Designing a minibinder for a Vibrio N-acetyltransferase domain protein

The starting design is a 76-residue, three-helix minibinder that rests mainly through helices 2 and 3 against its target, an N-acetyltransferase domain-containing protein from Vibrio.

Target sequence: MLKKTTALSAEIDCSWQKQFKVSCNLYNGYSYDPHYWQKFSDLCAVFLYQSDGCTFISCPENLWDKIKHVQPSELERKLNNKQLFCEYDDVDYYLFNDGKINQDDGIISLSIESDLELLESFVSRMSEEDILKADFDLDSHFFYGIFDNKALVAVLASYCYKGKEPFESLSILVAPEARGKGYGKRLLAHLVSEVKSRQRKVRYRVNIENTPSIKLCQSLGFEAYSRQRIFTPE

Starting binder: MKRFVKNLRAQFEKLKREFGELGNERLVAKSQAYIEMADSLIEMIENGADRDYLKLILRVLINGRERLSDRLEVMQ

The predicted pose of the binder on its target:
Amino acid sequence: MLKKTTALSAEIDCSWQKQFKVSCNLYNGYSYDPHYWQKFSDLCAVFLYQSDGCTFISCPENLWDKIKHVQPSELERKLNNKQLFCEYDDVDYYLFNDGKINQDDGIISLSIESDLELLESFVSRMSEEDILKADFDLDSHFFYGIFDNKALVAVLASYCYKGKEPFESLSILVAPEARGKGYGKRLLAHLVSEVKSRQRKVRYRVNIENTPSIKLCQSLGFEAYSRQRIFTPE
Amino acid sequence: MKRFVKNLRAQFEKLKREFGELGNERLVAKSQAYIEMADSLIEMIENGADRDYLKLILRVLINGRERLSDRLEVMQ
């Protein structure tokens, strides 16, 4: 879906540009940064960010010299021909219009100071796979929980690292027995309301193949804006 | 994060040894590259590097370990 250029879309692109520390060599619509992936040069990785507003690419200079003339629409095919395959493919979703999302009285704010034992107990009920897929971390800044029959059954953790303002990212864990009851949607809607009081905006990052998570954020009006891909050798 | 990366590093060391016992020098070298990446990530964590960048590198390490483990299982 083509997005209008807005203050939000410009803010998103600017945040990525600052993170890349780009000395831009705009060529064929790319902004090239040889430094962002310097640590990955041993693996010949290619990082590609694409939005309506810009395209950033980082890769080893010798590879860049071979692909800088390739139209962005043909880039993946060219990389595949060079035995570089997409290993990571996430889309960032944002809420460009949030006028109908309200607070949820049934959601409880939790904290590490008061609720560490409760949160650790909850995490211990999750498989390692669930925790890794959600990128869930008790070293987050805000926690919100849903209780059912006096048991904590779902938790959202959110964070905004230094220099990433105003974009607050999140992870959600729902206990296996509580899945399919809309708890994830309720938690996300609550976070959208909560970030307004701290002048933040939610960045919902999700793997392009994670259809359930994509449907969840879309149901609240989130829209895809940018795509981040990493290509690595076979 | 740092403890998790050290655990991944140990897994890559084990993979490196096992590929060496199987005589696959290419996968020994690839395992070593991941070990070096894990060491760089630990250093960046200790130096307070950008957490979004750290998480991206961590995801690459996680995917790499899974892929090498799958390759080892097929070779055995």

On binder helix 2, Y34 and M37 cover a hydrophobic patch formed by target F40 and L43. Helix 3 sets L56 among target W37, Y88 and I230, with salt bridges on either side. All structures here are computed, and each mutation's effect is deduced from the modelled interface rather than measured. Each round mutates the parent sequence, the best binder so far.

1. What does Y53L+I57M+N63G do to helix 3? Binder Y53 leans on target Y36 and hydrogen-bonds to its backbone, I57 touches target F40, and N63 grazes target E87. Prediction: The rank is about the same, and the parent sequence stays. L53 and M57 both reach target W37, so added hydrophobic contact may offset the lost hydrogen bond.

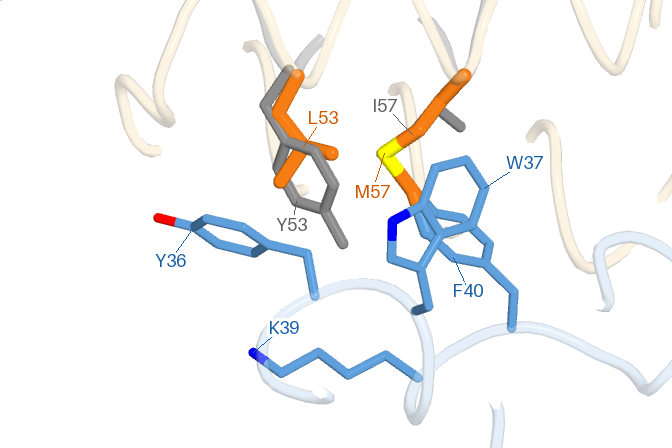
Y53L and I57M near target Y36, W37, K39 and F40, with old side chains gray, new ones orange and target residues blue. The close-ups each come from a single predicted structure, whose polar contacts are dashed; some don't hold up in repeat predictions, and the text doesn't count them.

2. How does A33I+Y34V+R51W fare? On helix 2, A33 skims target L43 and Y34 rests against it, while R51 on helix 3 pairs with target D137 and D139 and hydrogen-bonds to target Y161. Prediction: It ranks far lower and is dropped. The binder has no reliable placement, so contacts cannot show which mutation is responsible.

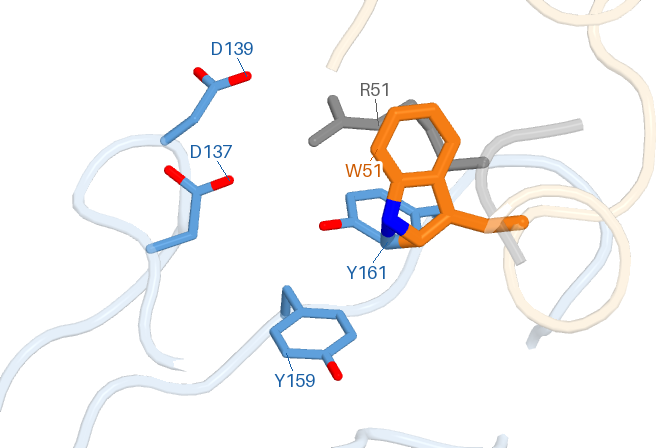
R51W beside target D137, D139, Y159 and Y161.

3. What follows from K55T, which shortens a helix 3 residue salt-bridged to target D135? Prediction: The ranking hardly moves, and K55 stays. T55 hydrogen-bonds to the same aspartate, suggesting that a neutral polar group can stand in for the charge.

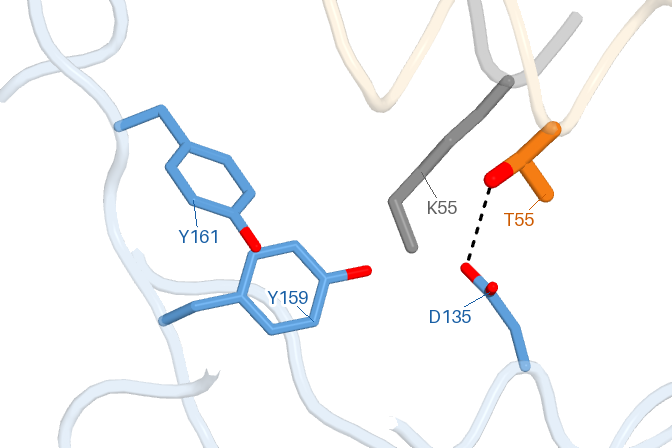
K55T with target D135, Y159 and Y161.

4. What if Y34W enlarges the helix 2 ring that lies against target L43? Prediction: The mutant is predicted to bind worse and is set aside. It settles into no dependable pose, leaving the cause unclear. Both designs that replace Y34 lose ground, which hints that tyrosine's shape suits this spot.

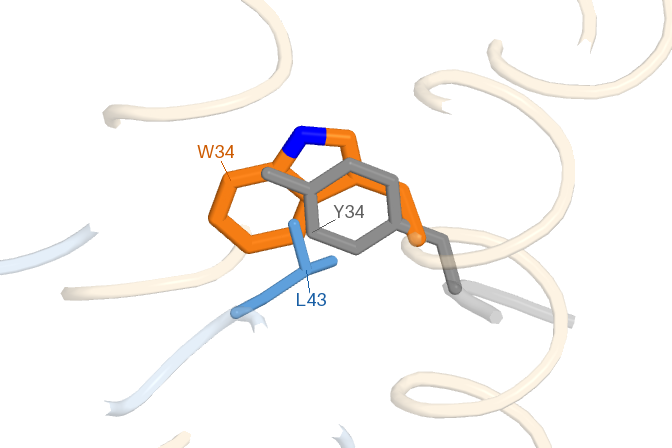
Y34W next to target L43.

5. What about A33L alone, where the alanine only skims target L43? Prediction: This design ranks higher and becomes the parent sequence. L33 now sits against that leucine, binder K30 and Y34 engage target E87, and binder R59 hydrogen-bonds to the backbone of target L132. The longer hydrophobic side chain probably fills a gap and helps seat helix 2.

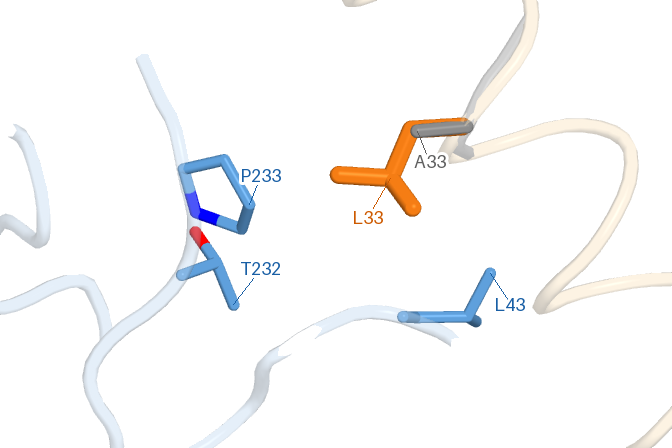
A33L with target L43, T232 and P233, the old binder overlaid on the new pose.

6. How does the interface take S40E+L56P? Binder S40, on helix 2, touches target F40, and L56, early in helix 3, lies among target W37, F47, Y88 and I230. Prediction: The pair is predicted to bind far better, and both mutations are carried forward. E40 adds contact with target K39, whose charge complements its own, while P56 retains only target Y88. Proline is often tolerated near the start of a helix, and its compact ring may let the binder settle more favorably, but neither mutation can be credited separately.

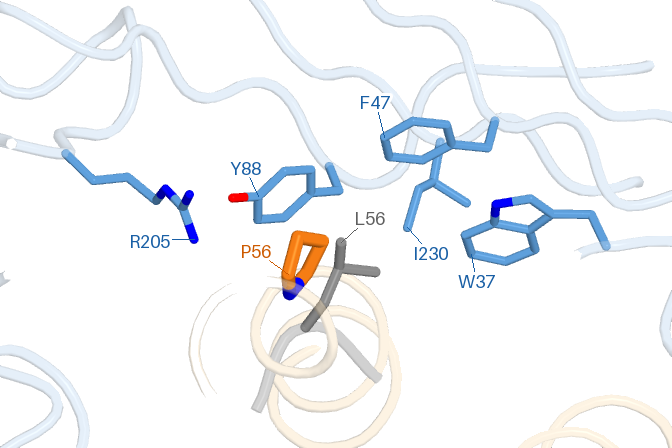
L56P amid target W37, F47, Y88, R205 and I230.

7. What comes of K30F+Y53F? In the current parent sequence, K30 on helix 2 forms a salt bridge with target E87 and hydrogen bonds with target T232 and the P233 backbone. Binder Y53 now lies along target S15, W16 and Q19, hydrogen-bonding to target S15 and R203. Prediction: The design ranks lower and is not kept. F30 merely brushes target L43, and F53 holds on to target Q19 alone. Phenylalanine cannot supply the polar bonds at either site, and either loss could matter.

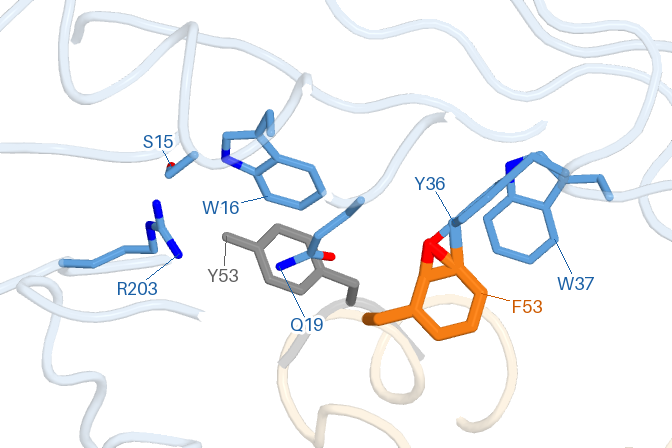
Y53F with target S15, W16, Q19, Y36, W37 and R203.

8. What happens when P56F puts an aromatic ring where proline touches target Y88? Prediction: Binding is expected to be worse, so P56 remains. F56 reaches target W16, F47, Y88, R205 and I230, but the binder shifts, and its L33, M44 and D50 lose contacts. Bulk here seems to be accommodated at the expense of the wider fit.

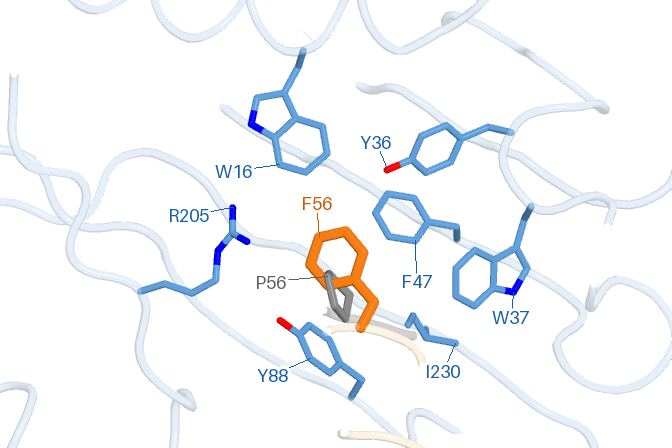
P56F among target W16, Y36, W37, F47, Y88, R205 and I230.

9. And Y53W, at the tyrosine that hydrogen-bonds to target S15 and R203? Prediction: Tryptophan ranks lower, and tyrosine stays. W53 lies against target Y36 and W37 instead, hydrogen-bonding to the former, and binder D52 loses a salt bridge to target R205. The tyrosine's polar bonds probably matter in this pose. They had not formed in round 1, when leucine was tolerated.

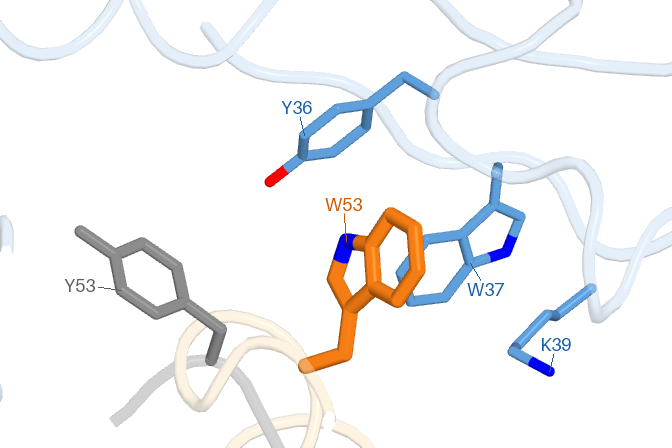
Y53W near target Y36, W37 and K39, the old binder superimposed on the new pose.

10. Where does K30N lead, given that the lysine reaches target E87, T232 and P233? Prediction: It is predicted to bind worse, leaving the parent sequence unchanged. N30 only grazes target L43, and binder Y34 lets go of target E87. Short and uncharged, asparagine apparently cannot maintain this polar network.

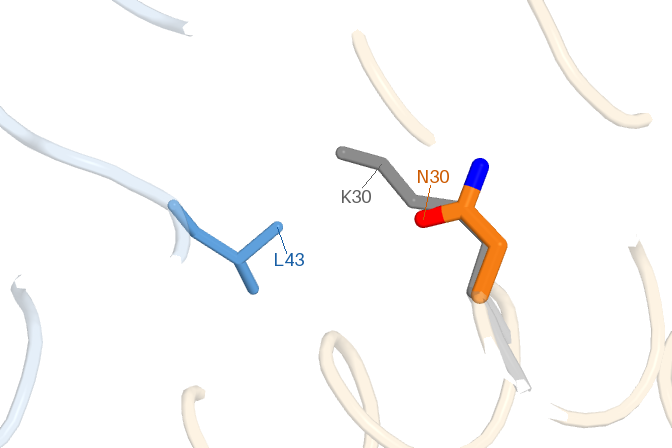
K30N beside target L43, the old binder overlaid on the new pose.

11. What is the effect of M37A+M44K+I57Y? On helix 2, M37 touches target F40 and M44 touches target Y36 and F40, while I57 on helix 3 meets target W37 and F40. Prediction: Together they rank higher, giving a new parent sequence. The pose shifts, and Y57 nestles among target F20, W37, F40, F47 and I230. Binder A37 meets target K39, F40 and L43, K44 hydrogen-bonds to the target Y36 backbone, and K30 trades its earlier partners for target E234. Plausibly the ring fills an aromatic pocket while alanine lets helix 2 approach, though their contributions are not separated.

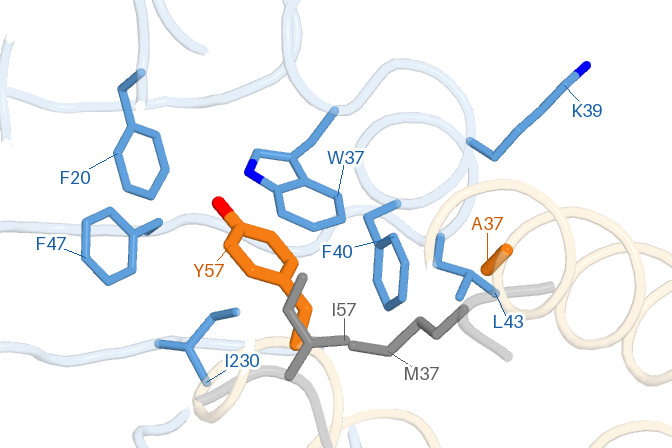
I57Y and M37A with target F20, W37, K39, F40, L43, F47 and I230.

12. How does K30R+V60M compare? Binder K30 pairs with target E234, and V60 on helix 3 touches target F40, I230 and T232. Prediction: The combination ranks lower and is discarded. R30 preserves the salt bridge, whereas M60 exchanges target I230 for L43 and A45, and binder Y53 loses target S15. The longer methionine may disturb helix 3, but arginine cannot be cleared.

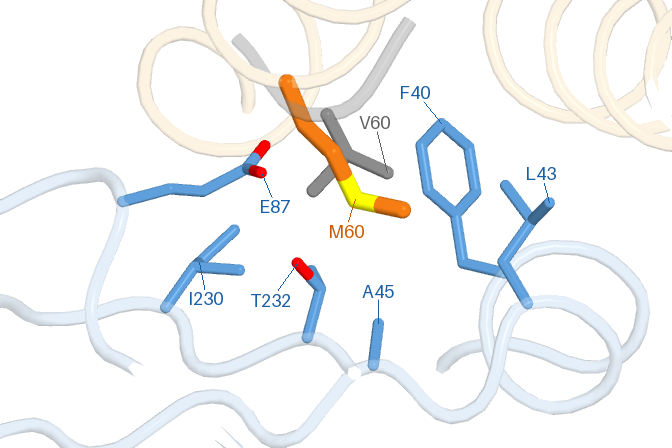
V60M among target F40, L43, A45, E87, I230 and T232.

13. What does A37M+Y57V bring? Binder A37 faces target K39, F40 and L43, and Y57 occupies the aromatic pocket. Prediction: Modelled binding is far worse, and neither mutation is kept. V57 reaches only target W37 and F40, while binder M37 and E36 lose touch with target K39. An underfilled pocket, crowding under helix 2, or both could explain this, in keeping with round 11.

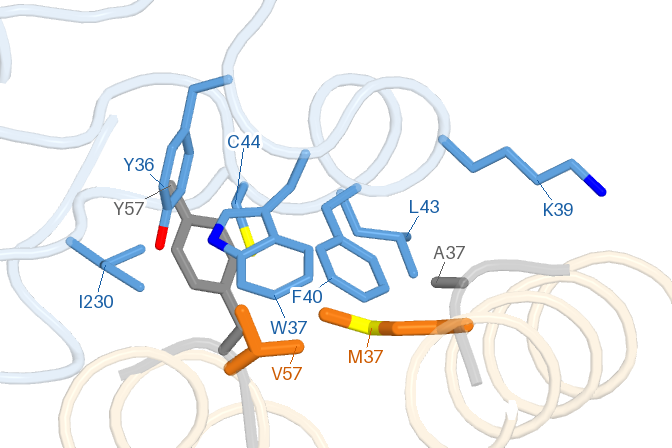
Y57V and A37M with target Y36, W37, K39, F40, L43, C44 and I230.

14. What results from R51A? The arginine forms a salt bridge with target D137, lies against target Y159, and hydrogen-bonds to target S140 and the D139 backbone. Prediction: The two designs rank about level, so the parent sequence stands. A51 has no lasting contact with the target, and the contacts do not explain why this costs so little.

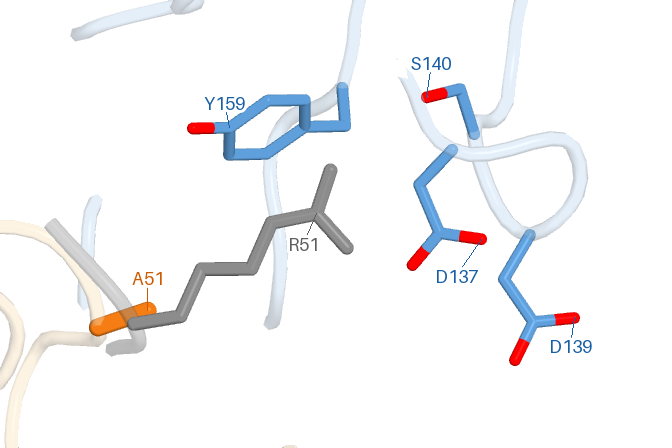
R51A near target D137, D139, S140 and Y159.

15. What about D52K, next door on helix 3? The aspartate pairs with target R203, hydrogen-bonds to target S169 and touches target Y159, while its backbone bonds to target R205. Prediction: The mutant ranks far lower and is dropped. The binder takes a different pose in which K52 finds no stable partner. A positive charge is probably repelled by the target's arginines.

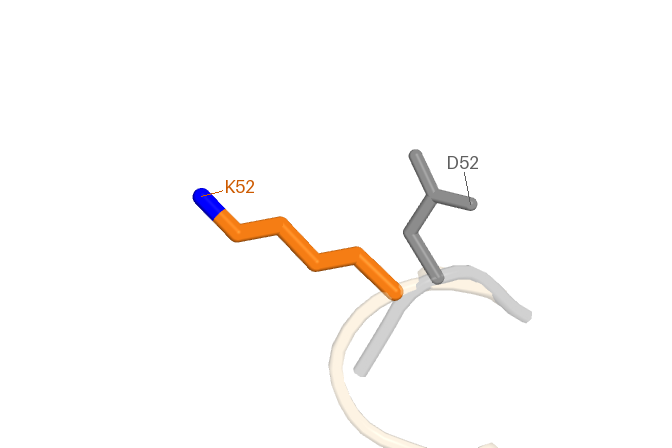
D52K, with the old binder overlaid on the new pose and no target residue near enough to draw.

The best design is the parent sequence from round 11, A33L+M37A+S40E+M44K+L56P+I57Y, which is predicted to bind far better than the start.

Final binder: MKRFVKNLRAQFEKLKREFGELGNERLVAKSQLYIEAADELIEKIENGADRDYLKPYLRVLINGRERLSDRLEVMQ

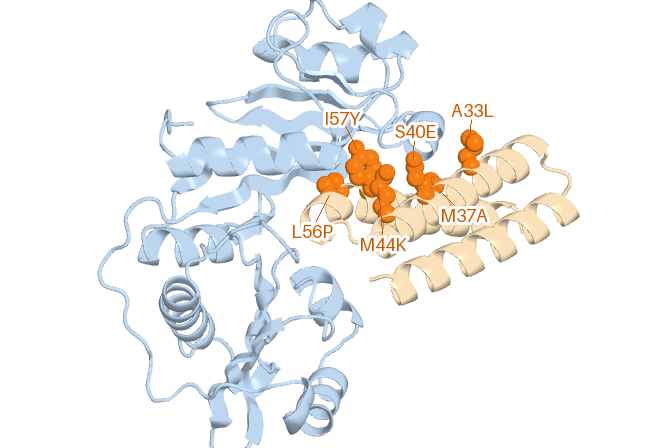
The whole final complex, with the target pale blue, the binder pale orange and side chains that differ from the start as orange spheres.

What, then, does this target want from a binder? On helix 3, the predictions favor aspartate at 52 facing target R203, tyrosine at 53 bonding to target S15 and R203, and a compact proline at 56. They also favor tyrosine at 57 in the pocket around target W37, F40 and F47, together with a small alanine at binder position 37, although the two were never varied apart in the improved designs. On helix 2, they favor leucine at 33 and tyrosine at 34 over target L43, and lysine at 30 within reach of a target glutamate. Binder E40, K44 and V60 belong to the best design, but the evidence for each comes from combined mutations.

The predictions weigh against a positive charge at binder position 52, tryptophan at 34 or 53, phenylalanine at 56, asparagine at 30, and shrinking 57 while enlarging 37. Positions 51 and 55 look more forgiving, since each can give up a salt bridge with little predicted cost.